How does a small helical protein grip a surface where greasy side chains lie among charged ones? It must cover the hydrophobic groups without stranding the polar ones away from water. Our example is ribosome-binding factor A from Desulfobacterales, and the binder has 94 residues. No experiment stands behind what follows: structures and binding effects alike are computational predictions.

Target: MKSYPRSDRISARIREEISNVLTREIKDPRLNNITVTSVKMNTNLKQARIYYCLLGDEAQKKDAANGLKSALGFIKREMARRLGLRYMPDIKFIFDESFDYSSKIDKLFNTLNKNEHEE

Starting binder: GIAEEARRVRARAVRRNREIIANRGPIEDMREVYREAFQELIALLQQIRDDDEEARAKRKAIKDANKRLSEDIRPLALEHARRKLRRRRRRRRQ

The binder's second and third helices lie across the target's strand residues T35 and T37, loop residues L55 and F99, and a helix bearing I105, D106 and F109. Each step makes two replacements in the running best, which begins as this design.

Is complex formation predicted to be favoured or disfavoured by L41T+K63Y? Favoured, and this becomes the running best. In the binder's third helix, K63 hydrogen-bonds to target S98 and lies against S98 and F99. Y63 keeps that packing, extends it to D96, and hydrogen-bonds to target T37 and D96. A ring tipped with a hydroxyl plausibly suits such a half-polar patch. But T41, in the second helix, also reaches target F99, where L41 had no steady contact, so we cannot divide the credit.

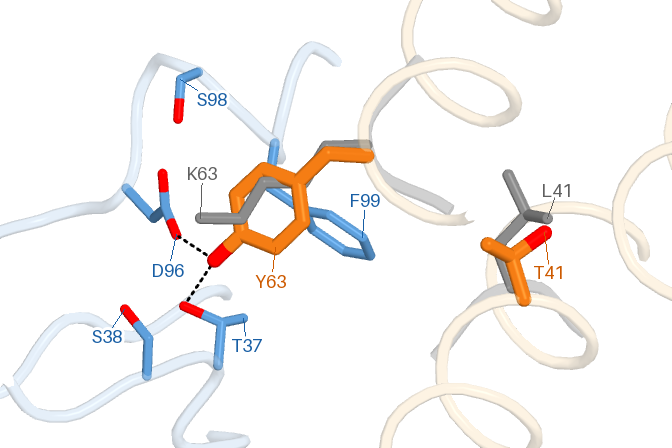
K63Y and L41T near target T37, D96, S98 and F99, with old side chains in gray, new ones in orange and target residues in blue. Here and below, any dashes link polar atoms that lie close in one sampled model; a bond that most other predictions lack is treated as absent in the text.

How does R49I+D50W fare against the running best? About equally in the prediction, so it is not kept. Both binder loop residues originally hydrogen-bond to target R15 through their backbones. I49 only grazes target A12, while W50 spreads over Y4, D8, R9 and A12. The new packing may simply offset the lost bonds.

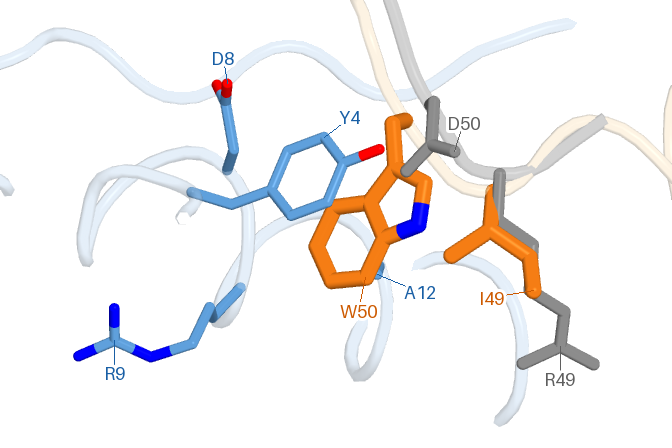
D50W and R49I near target Y4, D8, R9 and A12, with the old binder laid onto the new pose.

If we make I73W+R92N, does predicted binding suffer? Yes, it does. In the third helix, W73 reaches target I105 and L108 as well as the F109 that I73 touches, but N92 gives up the salt bridge from R92 to target E119. Binder M30 also loses F109. Either the missing charge or crowding by the large ring could be responsible.

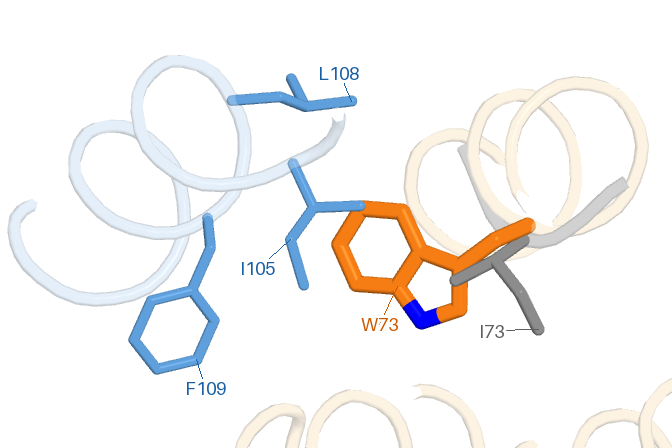
I73W beside target I105, L108 and F109.

Does R56H+K67M bring stronger predicted binding than the running best? No, binding weakens. Binder R56 forms a salt bridge with target D8, whereas the shorter, mostly neutral H56 only brushes K40. In the same helix, M67 rests on target Y101 just as K67 does. The lost ion pair is the likelier cause, though it is not tested alone.

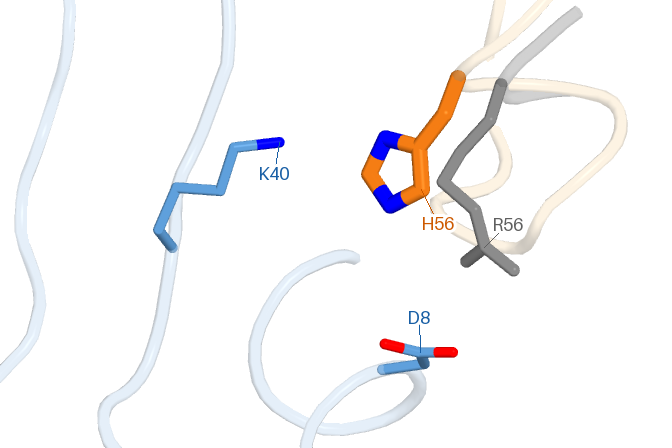
R56H with target D8 and K40.

Does the model favour or disfavour the complex with F38L+I73G? It strongly disfavours it. Binder F38, in the second helix, normally covers target L55, F99, D100 and S102, while I73 meets F109. The variant has no reliable bound arrangement, so we cannot read new contacts. Shrinking both side chains presumably removes support from two hydrophobic patches, and glycine may also loosen the helix.

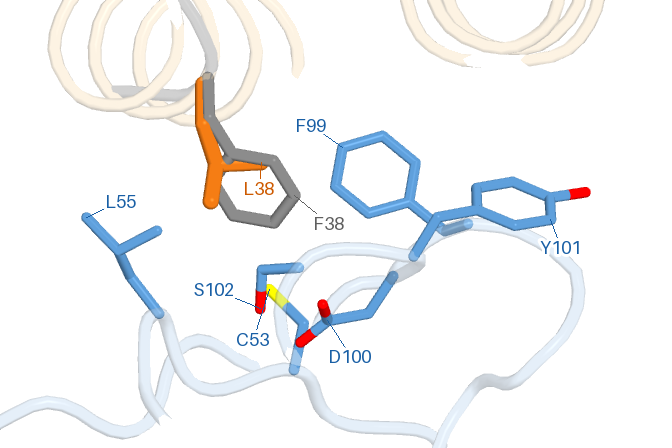
F38L, laid onto the earlier design's pose, among target C53, L55, F99, D100, Y101 and S102.

How does R31A+R49L compare with the running best? It is predicted to fare far worse, and the model cannot place it with confidence. From the second helix, R31 forms a salt bridge with target D106, hydrogen-bonds to that residue's backbone and to N110, and lies against F109. Alanine has neither the reach nor the charge for this. Since the binder's loop tolerated isoleucine at 49 earlier, suspicion falls mainly on losing R31.

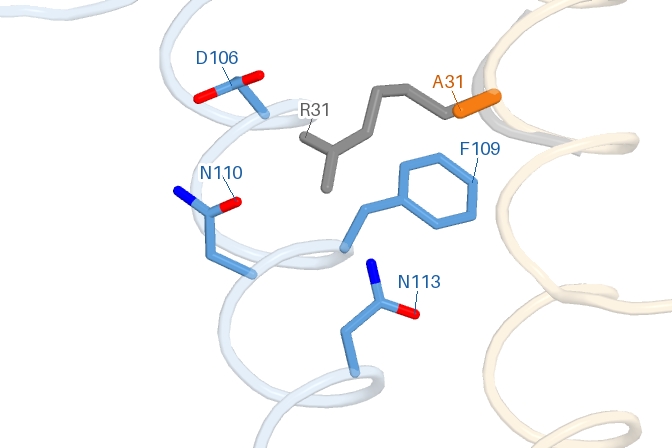
R31A, laid onto the earlier design's pose, near target D106, F109, N110 and N113.

Would L45Q+I48R cost us predicted binding? Yes, heavily, and no dependable pose emerges. Binder L45, in the second helix, sits on target T37 and F99, and loop residue I48 only skims R15. Glutamine would put a polar amide against an aromatic ring, and arginine would bring positive charge toward a positive target residue. Either could do harm.

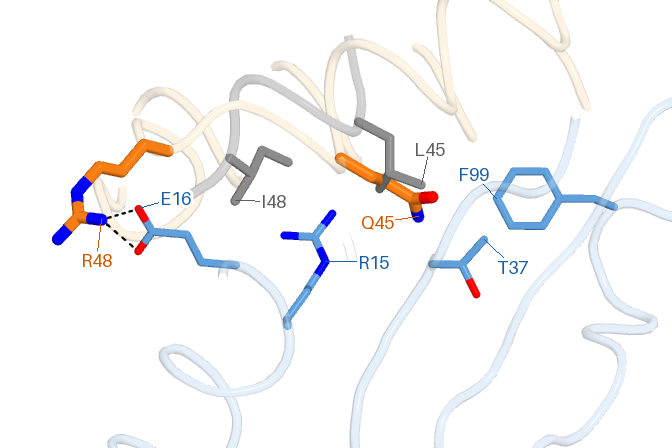
L45Q and I48R near target R15, E16, T37 and F99.

Is binding expected to be stronger with F38Y+I48L? No, it roughly matches the running best, which stays. Binder Y38 keeps the packing of F38 on target L55, F99, D100 and S102, and adds a hydrogen bond to D100. L48 is as marginal against target R15 as I48 is. The ring seems to do the work at 38; its new hydrogen bond may only repay the cost of taking a hydroxyl out of water.

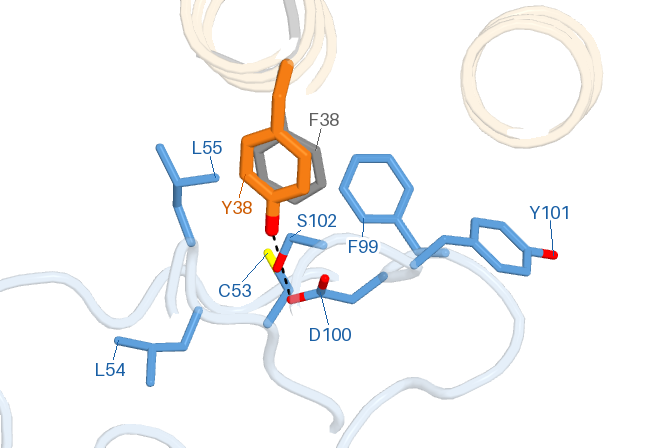
F38Y among target C53, L55, F99, D100 and S102.

Is the modelled complex favoured or disfavoured by I27L+L78E? Favoured, so we carry both replacements forward. In the second helix, L27 covers target F109 and L112 just as I27 does. In the third, L78 rests on target L108, while E78 hardly reaches L108 or L112. Nearby, binder I73 gains target I105, and I62 gains F99. The helices may settle a little differently, but the contacts at the replaced positions do not explain the gain.

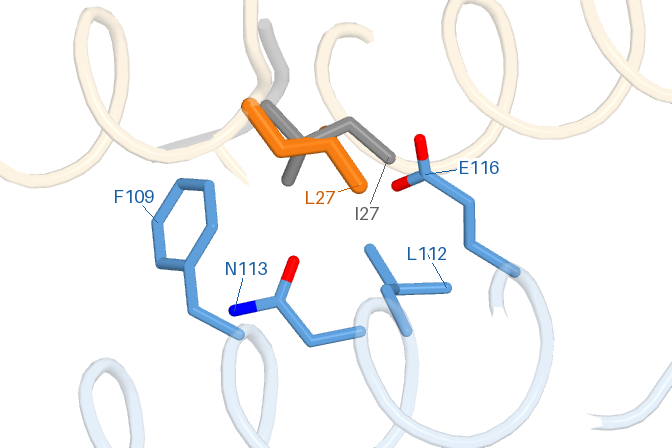
I27L near target F109, L112, N113 and E116.

How does E28S+S70Y fare beside this new running best? Worse, by the prediction. Binder S28 is apparently too short to keep the hydrogen bond from E28 to target N113. In the third helix, S70 fits against target Y101 and I105; Y70 adds K104, but binder I73 loses I105. The larger residue may be displacing a useful neighbour.

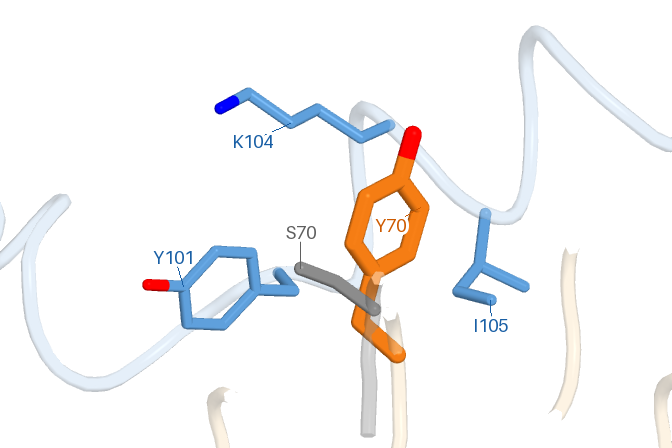
S70Y against target Y101, K104 and I105.

If R59E+Y63W is made, does computed binding suffer? Yes, severely. Binder R59 lies near the like charge of target R15, so reversing it looks attractive on paper. Yet R59 also packs against R15 and hydrogen-bonds to the backbone of target T37, and E59 makes no lasting contact. W63 touches target T37 and F99 but lacks the tyrosine's hydrogen bonds to T37 and D96. Together, the replacements appear to dismantle the polar attachments around T37.

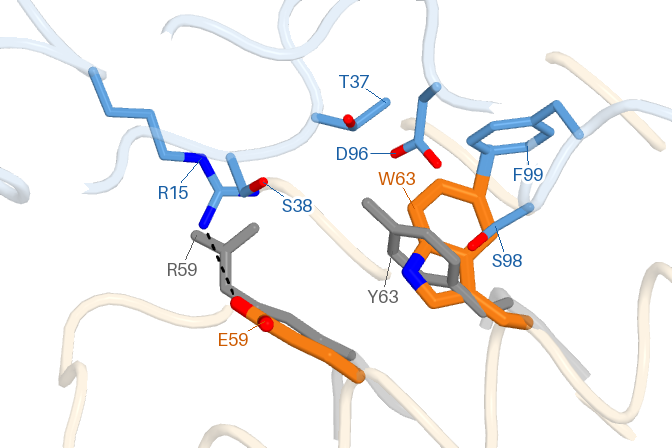
Y63W and R59E near target R15, T37, D96, S98 and F99.

Does R31S+I42Y strengthen predicted binding? No, it weakens it greatly. In the second helix, Y42 keeps the contacts of I42 with target T35 and F99, adds L54 and L55, and hydrogen-bonds to T35 and the backbones of N33 and C53. Binder S31 still touches target F109 but loses the arginine's bonds to D106 and N110. As with alanine, losing R31 is a reasonable explanation, although the tyrosine may also fit less comfortably than its contacts suggest.

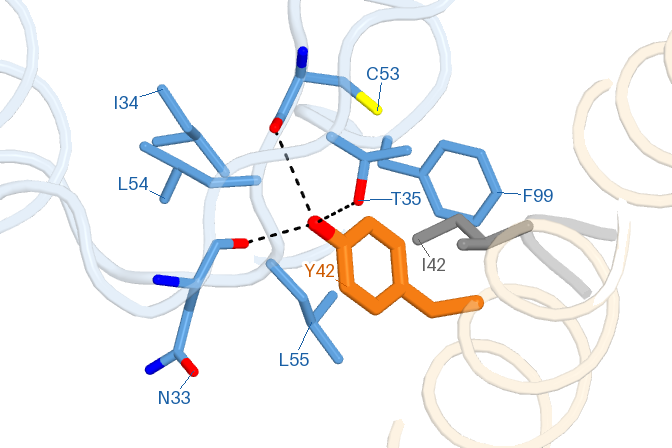
I42Y among target N33, T35, C53, L54, L55 and F99.

Is complex formation favoured or disfavoured by Y34F+S70T? Disfavoured, in the model. Binder Y34, in the second helix, lies on target S102 and I105 and hydrogen-bonds to the S102 backbone. Without the hydroxyl, F34 loses that bond and lies on I105 and F109. Binder T70 trades the serine's contacts with target Y101 and I105 for K104. Both small changes shift the packing, and either may matter.

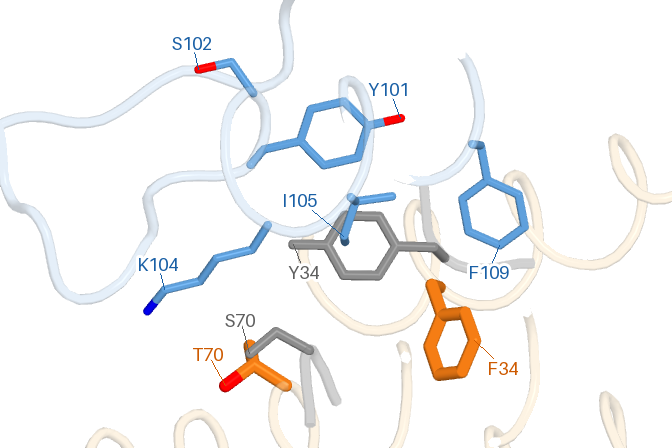
Y34F and S70T near target Y101, S102, K104, I105 and F109.

How does R35F+A77Y measure up to the running best? It is predicted to fare much worse. In the second helix, F35 keeps the contact of R35 with target L55 but cannot form its salt bridge with D106. In the third, A77 touches target F109; Y77 spreads onto I105 and L108 too, while binder M30 loses F109 and E28 loses target N113. Lost charge pairing and overfilling are both plausible.

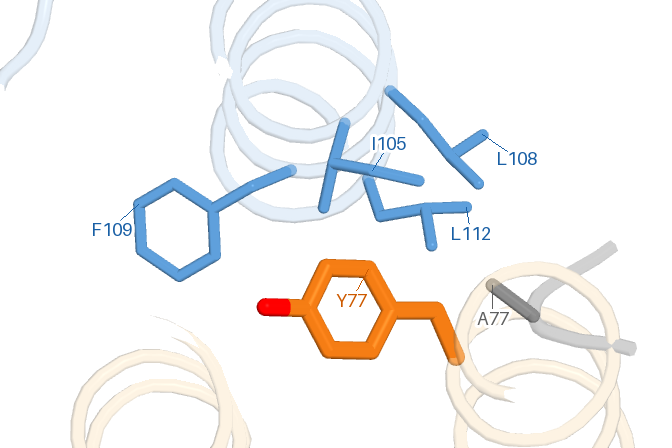
A77Y against target I105, L108, F109 and L112.

Would predicted binding suffer with L27Q+F38N? Yes, by a wide margin, and the binder shifts on the target. Q27 keeps target F109 and bonds to N113 but releases L112. N38 keeps target L55, yet leaves C53, F99 and D100 for Y101, bonding to its backbone. The amides find partners, but these apparently cannot make up for the lost hydrophobic cover.

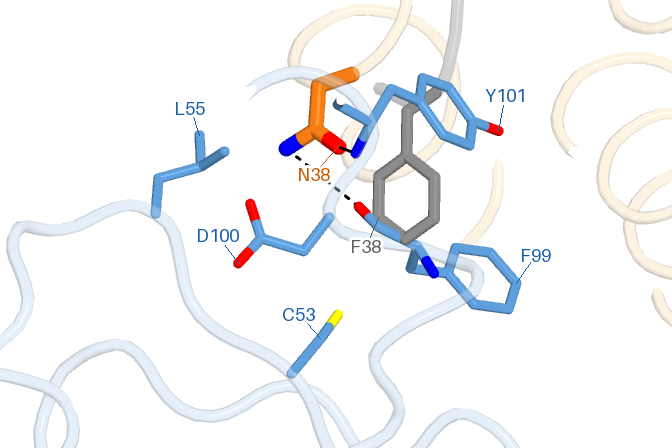
F38N near target C53, L55, F99, D100 and Y101.

Does L45D+I73L give stronger computed binding? No, much weaker. Binder D45 gains a salt bridge with target R15 but abandons the leucine's packing on T37 and F99. L73 meets target I105 and F109 as I73 does. Its altered shape could contribute, but this result and the earlier glutamine both suggest that position 45 needs a nonpolar side chain.

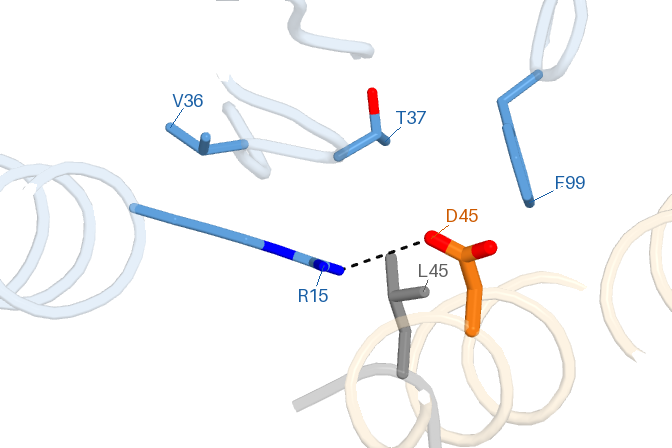
L45D near target R15, V36, T37 and F99.

Is the predicted complex favoured or disfavoured by M30F+S70K? Disfavoured. In the second helix, F30 lies against target F109 as M30 does. Binder K70 keeps target Y101 and adds hydrogen bonds to E97 and K104, but loses the serine's contact with I105. Tyrosine, threonine and lysine at 70 all accompany weaker predictions, hinting that space is limited, though each comes with another replacement.

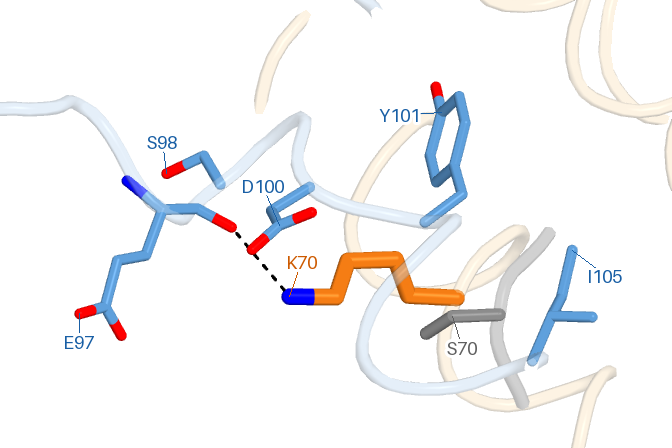
S70K near target E97, S98, D100, Y101 and I105.

The best design overall therefore carries L41T+K63Y and I27L+L78E. It is predicted to bind far better than the starting design, with a confidently modelled interface.

Final binder: GIAEEARRVRARAVRRNREIIANRGPLEDMREVYREAFQETIALLQQIRDDDEEARAKRKAIYDANKRLSEDIRPLAEEHARRKLRRRRRRRRQ

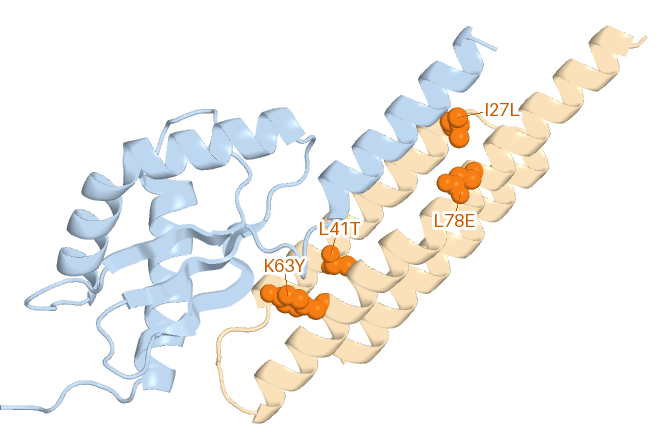
The whole final complex, with the target in pale blue, the binder in pale orange and side chains that differ from the start as orange spheres.

What, then, does this target want? With the caution that every replacement came paired, the predictions favour close nonpolar cover of two patches. Around target L55 and F99, that means an aromatic ring at binder 38, either phenylalanine or tyrosine, with isoleucine at 42 and leucine at 45. Around target I105, F109 and L112, it means moderate hydrophobic side chains at binder 27, 30 and 73, and small ones at 70 and 77.

At the edges, the predictions favour tyrosines at binder 34 and 63, which both pack and hydrogen-bond. They also favour keeping binder R31 and R35 toward target D106, R59 toward the T37 backbone, and probably R56 and R92 toward D8 and E119. The binder's loop from 48 to 50 seems more forgiving, at least of some nonpolar replacements. They disfavour polar residues at binder 38 or 45, shortening R31, and added bulk beside target I105 and F109, even when the replacement brings new contacts.